Student: The target is a toxin from Vandammella animalimorsus: MPVNYQLTNQAVADLASIWEYSANQWGIAQAERYVRLIDQACQALGAGRLQGQSAEAIRSGYHKYVIGQHLLFYRHQGSNPLLIVRILHQRMDAARHLE

The starting nanobody, numbered sequentially, is: EVQLVESGGGLVQPGGSLRLSCAASGYTSRIGIMGWYRQAPGKGREFVAAIFGEVFTIYADSVKGRFTISRDNSKNTVYLQMNSLRAEDTAVYYCAARRAGSGRFDYWGQGTQVTVSS

Structure prediction before any mutation:
Amino acid sequence: MPVNYQLTNQAVADLASIWEYSANQWGIAQAERYVRLIDQACQALGAGRLQGQSAEAIRSGYHKYVIGQHLLFYRHQGSNPLLIVRILHQRMDAARHLE
Amino acid sequence: EVQLVESGGGLVQPGGSLRLSCAASGYTSRIGIMGWYRQAPGKGREFVAAIFGEVFTIYADSVKGRFTISRDNSKNTVYLQMNSLRAEDTAVYYCAARRAGSGRFDYWGQGTQVTVSS
Repeated sequence: MPVNYQLTNQAVADLASIWEYSANQWGIAQAERYVRLIDQACQALGAGRLQGQSAEAIRSGYHKYVIGQHLLFYRHQGSNPLLIVRILHQRMDAARHLE
Repeated sequence: EVQLVESGGGLVQPGGSLRLSCAASGYTSRIGIMGWYRQAPGKGREFVAAIFGEVFTIYADSVKGRFTISRDNSKNTVYLQMNSLRAEDTAVYYCAARRAGSGRFDYWGQGTQVTVSS
């Protein structure tokens, strides 16, 4: 299968935190469903089936896409798969959490 | 309180396969996420794969399609099946576990060496 996206180490930690919070709030089945929804969105963005909005005001070259209660922050890597840089709750200050 | 013990590393030719195991013991009831990281000489520790709960898996791009993480929850054991190995997969492989609520991987094994060489 083609590889549609990659995660930074920070994005892996974000996704783990999302799963843990969701499992505690709504149970494991809901957490897995939600994380799978995020994965599907990442794959669609990487394949070009979805497109996010510019996040240029936060950091040059970045894009964002809303999924559930979260924003996927990503950038293109030329010929490499799409890079998911962070997965932040919509209420978080993205400027403080993007590096 | 949680100990992770890796096994299964070794020397293998390019194109070969290895299966790594990581047995978790101790107070494991709050471990919801387990995974594998690796560190090549002179490089930082690199994410390889993780399994969330029982079935949801994620992989680093460099190993996707070649490596498979799986978990036997009845034995608190995580496996990494590594196929189509390449020289760049040479590294010490670390098992890691994340306790619920900690925000990071808290527990690390001692590592097992994987060497891919002709």

Tutor: Every structure and outcome here is predicted, and none rests on binding measurements.

Student: Is binding impaired by G53F in the nanobody?

Tutor: Yes, it is predicted to be impaired. G53, in CDR2, only grazes the target's W19, and the mutant has no reliable pose. A phenyl ring may not fit there, or the loop may need glycine's flexibility.

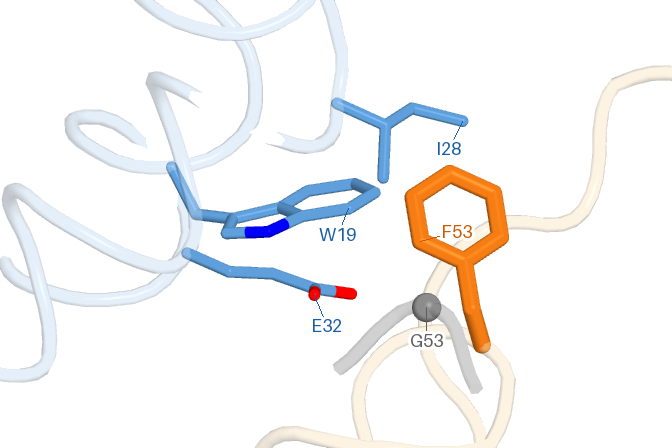
G53F, overlaid on the earlier pose near W19, I28 and E32, with the old residue gray, the new one orange and the target's residues blue. These views use one predicted model apiece and draw its polar contacts as dashes; only those that persist from model to model count as bonds in the text.

Student: With F52L, is binding tightened or loosened?

Tutor: Loosened, by the look of the prediction. F52, in CDR2, rests against the target's L15, A16, W19 and V35. The mutant cannot be placed with confidence. Leucine is still hydrophobic, but probably covers this patch less well than a flat ring.

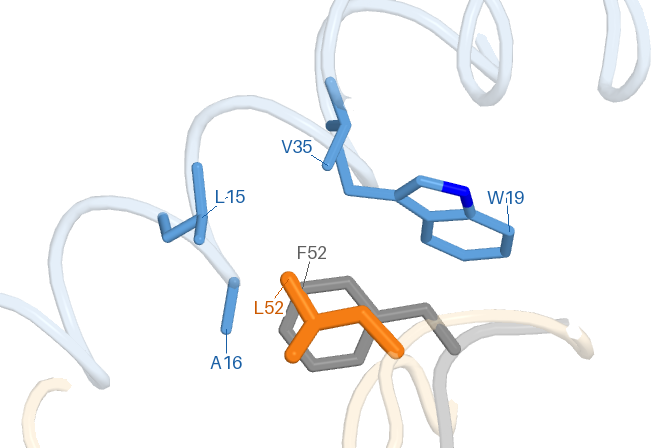
F52L beside the target's L15, A16, W19 and V35.

Student: Would F56W likely compromise the binder's hold?

Tutor: Yes, likely by a lot. F56, in CDR2, leans on the target's V35 and R36. Tryptophan gives no dependable pose, perhaps because its double ring is too bulky against that helix.

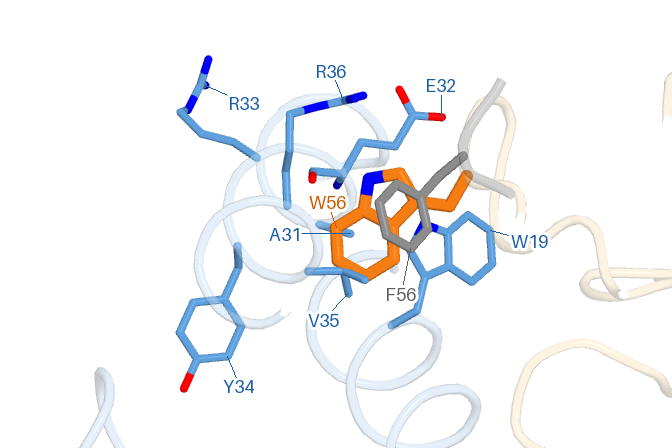
F56W, overlaid on the earlier pose near the target's W19, E32, V35 and R36.

Student: In short, what is the expected effect of R99D?

Tutor: It is expected to diminish binding. R99, in CDR3, only brushes the target's E20, and the mutant's placement is uncertain. Reversing the charge near a glutamate could bring repulsion, though so faint a contact settles little.

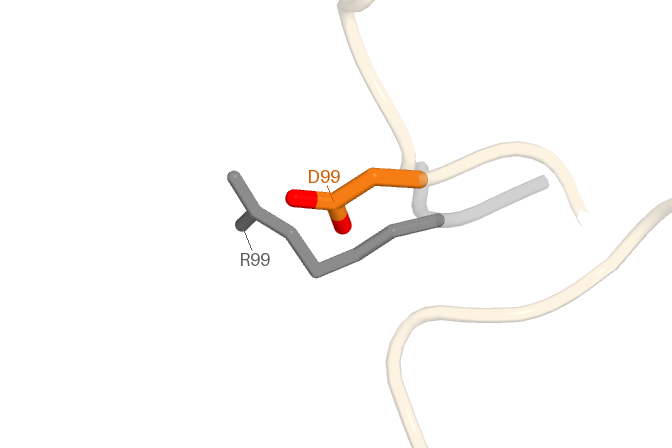
R99D, with no target residue close enough to be drawn.

Student: Should I expect I33L to leave binding intact, or change it?

Tutor: Expect a large change for the worse. I33, in CDR1, nestles against the target's A16, W19 and E20. Leucine is the same size but branches farther from the backbone, and no convincing pose emerges, which suggests that exact shape matters here.

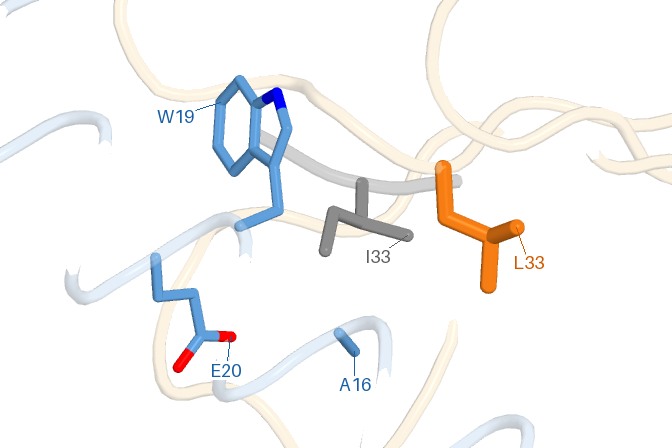
I33L beside the target's A16, W19 and E20.

Student: Is binding impaired by I58G?

Tutor: Yes, severely, the prediction says. I58, in CDR2, covers the target's V12 and L15. Glycine has no side chain to offer that hydrophobic surface, which may be why the mutant finds no settled position.

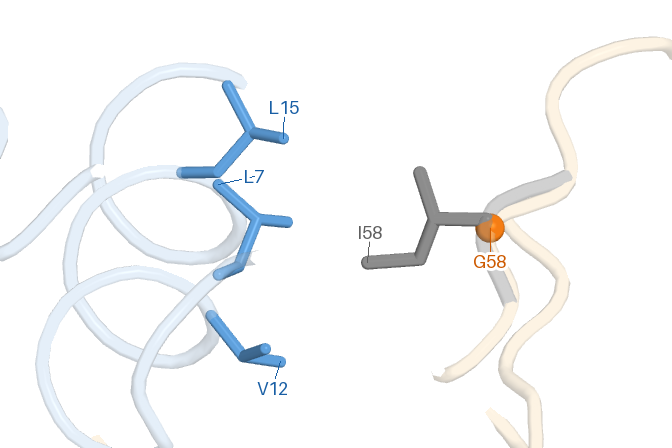
I58G, overlaid on the earlier pose near the target's L7, V12 and L15.

Student: Does E54N tighten binding or loosen it?

Tutor: It is predicted to loosen it. E54, in CDR2, has no consistent contact with the target, and the mutant has no trustworthy pose, so the contacts don't explain this one.

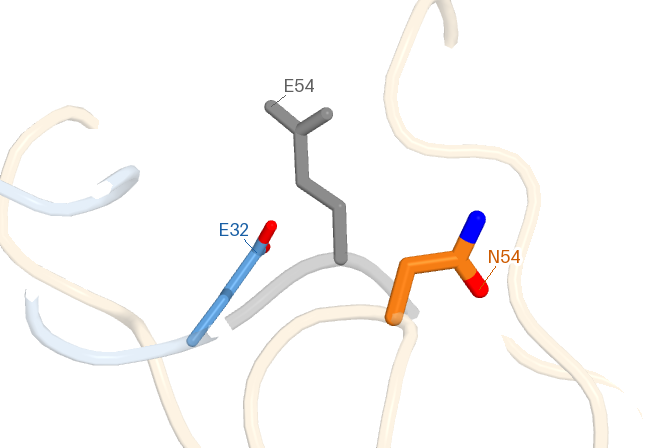
E54N near the target's E32.

Student: Would F52H likely compromise the hold?

Tutor: Yes, the modelled hold is far weaker, with no clear pose. Histidine keeps a ring, but a smaller, polar one, presumably a poor match for the target's nonpolar patch at L15, A16, W19 and V35.

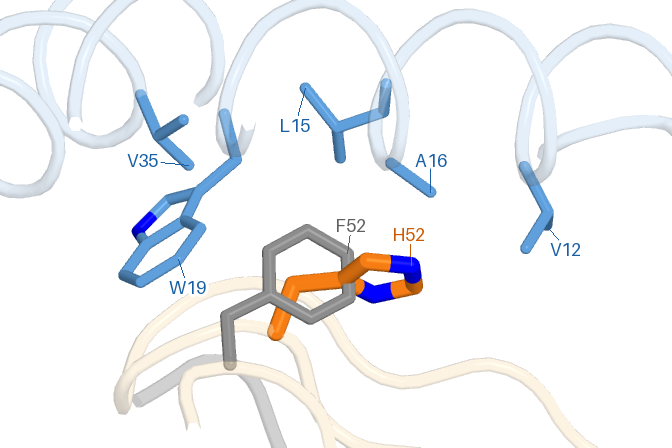
F52H beside the target's V12, L15, A16, W19 and V35.

Student: Briefly, what should V55R do to binding?

Tutor: It is expected to enhance binding greatly. V55, in CDR2, hardly reaches the target's E32, whereas the long, positive arginine forms a salt bridge with it. That pairing probably outweighs a loss elsewhere, the hydrogen bond from the binder's G101 backbone to the target's E20. This mutant becomes the working design.

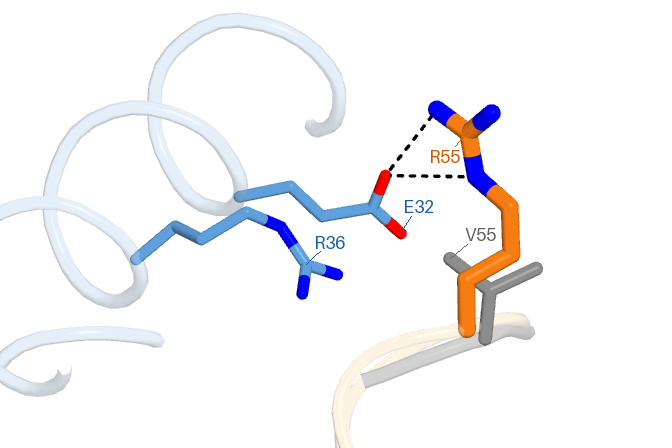
V55R beside the target's E32 and R36.

Student: With R55 in place, should I expect F52L to leave binding intact, or change it?

Tutor: Change it, much for the worse in the prediction. In the working design F52 touches the target's L15, A16 and W19, and leucine keeps the last two but loses L15. The binder's R55 also ends up near the target's R36, a like charge. Both shifts plausibly contribute.

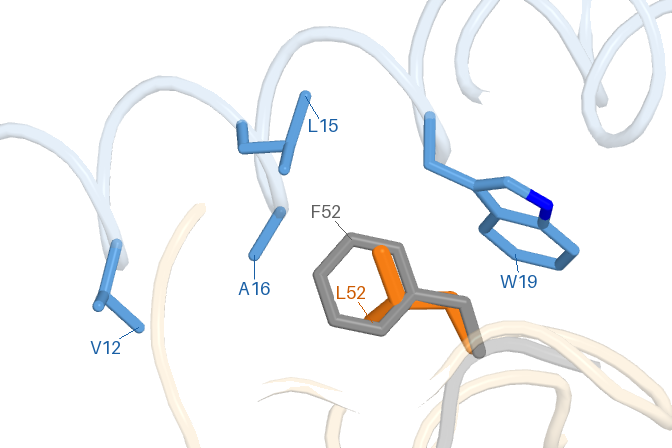
F52L beside the target's V12, L15, A16 and W19.

Student: Is binding impaired by I58A?

Tutor: Yes, the predicted impairment is large. I58 now lies against the target's V12, and with alanine the pose becomes unreliable. Together with the glycine result, this suggests the position needs more hydrophobic reach than a methyl group provides.

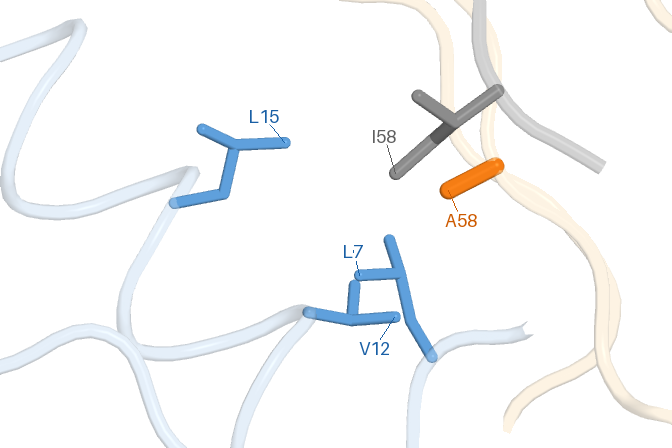
I58A near the target's L7, V12 and L15.

Student: With I33F, is binding tightened or loosened?

Tutor: Greatly loosened, going by the model, which finds no credible pose. A ring may crowd the target's A16, W19 and E20, where isoleucine fits. Since leucine also fares badly, hydrophobicity alone seems insufficient.

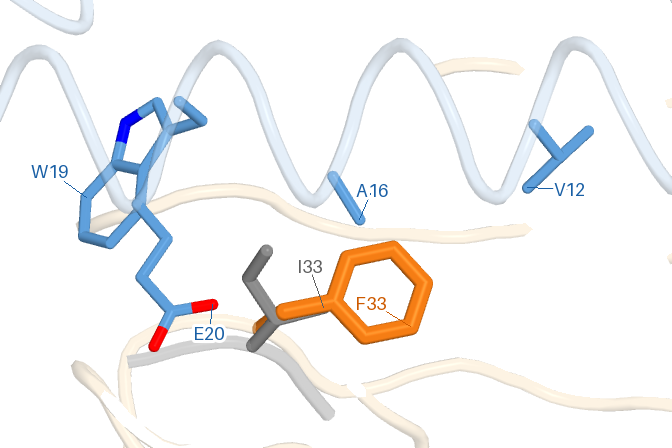
I33F beside the target's V12, A16, W19 and E20.

Student: Would F52A likely compromise the hold?

Tutor: Yes, likely to a large degree. Alanine removes the ring that meets the target's L15, A16 and W19, probably leaving a gap, and the binder has no firm placement.

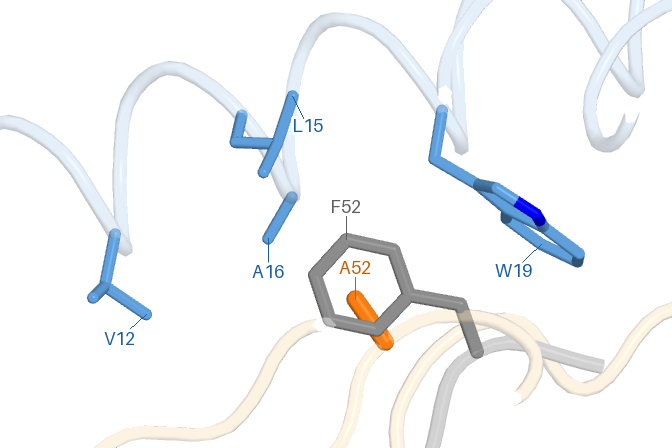
F52A beside the target's V12, L15, A16 and W19.

Student: What is the short answer on F56L?

Tutor: It is expected to enhance binding. In the working design F56 contacts the target's L15, V35, R36 and D39. Leucine keeps V35 and R36 and trades the others for W19 and E32. Given the tryptophan result, a more compact side chain seems to suit this spot.

The binder's framework residue D61 also exchanges its hydrogen bond to the target's Q6 for bonds to the backbone of N4 and Y5, and settles against Y5. Meanwhile the binder's I33 loses touch with E20, and its I58 with V12. The gain may therefore reflect a wider repositioning. The working design now carries V55R+F56L.

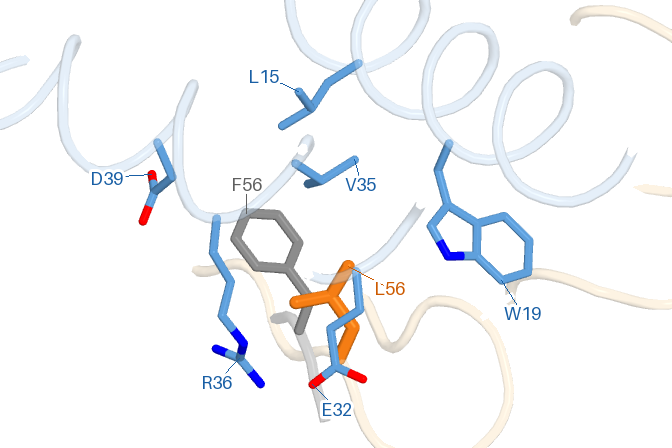
F56L among the target's L15, W19, E32, V35, R36 and D39.

Student: On this background, should I expect G53F to leave binding intact, or change it?

Tutor: Expect it to become much worse. G53 still only skims the target's W19, and phenylalanine again leaves the pose in doubt. The nearby edits apparently do nothing to help the loop accommodate a ring.

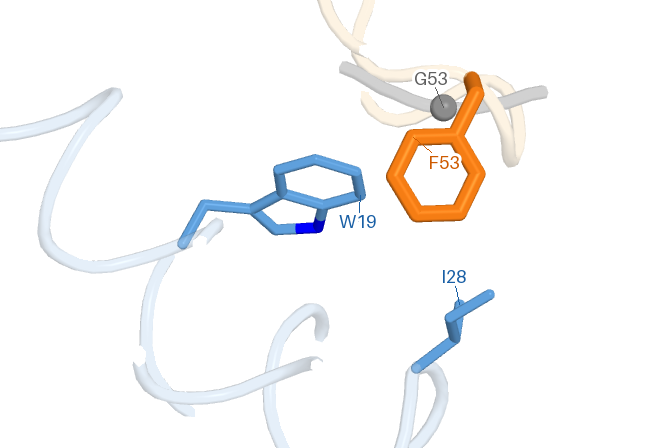
G53F, overlaid on the earlier pose near the target's W19 and I28.

Student: Is binding impaired by G32S?

Tutor: Not at all; it is predicted to be enhanced. The binder's G32, in CDR1, makes only glancing contact with the target's W19, while serine forms a hydrogen bond to E20. Its small hydroxyl group suits a carboxylate and adds little bulk, which plausibly explains the gain. The edit joins the working design.

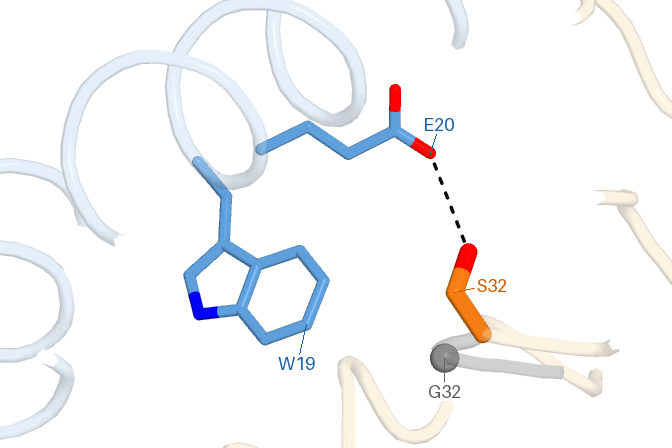
G32S beside the target's W19 and E20.

Student: Which design comes out best overall?

Tutor: The one with G32S+V55R+F56L, which has a confidently modelled interface and is predicted to bind far better than the start: EVQLVESGGGLVQPGGSLRLSCAASGYTSRISIMGWYRQAPGKGREFVAAIFGERLTIYADSVKGRFTISRDNSKNTVYLQMNSLRAEDTAVYYCAARRAGSGRFDYWGQGTQVTVSS

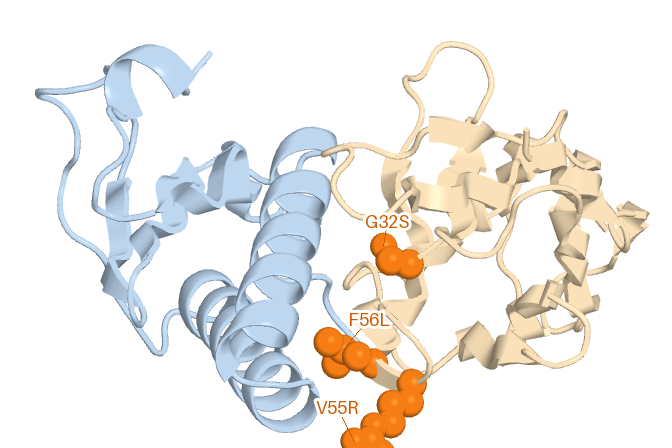
The final complex, with the target pale blue, the binder pale orange and the side chains that differ from the start as orange spheres.

Student: What does this target want from a binder?

Tutor: The predictions favor a well-fitted hydrophobic core against the target's helical residues V12, L15, A16, W19 and V35. On the binder, that means phenylalanine at 52, isoleucine at 33 and 58, and leucine at 56, with the framework's F47 covering V12.

Around that core, they favor partners for the target's acidic residues: arginine at 55 for E32, and serine at 32 for E20. The binder's R98 also pairs with E20, its K64 pairs with D39, and its D61 bonds to the backbone of N4 and Y5, though no mutant tests those three.

They disfavor shrinking 52 or 58, a polar ring at 52, leucine or phenylalanine at 33, phenylalanine at 53, tryptophan at 56, asparagine at 54 and aspartate at 99.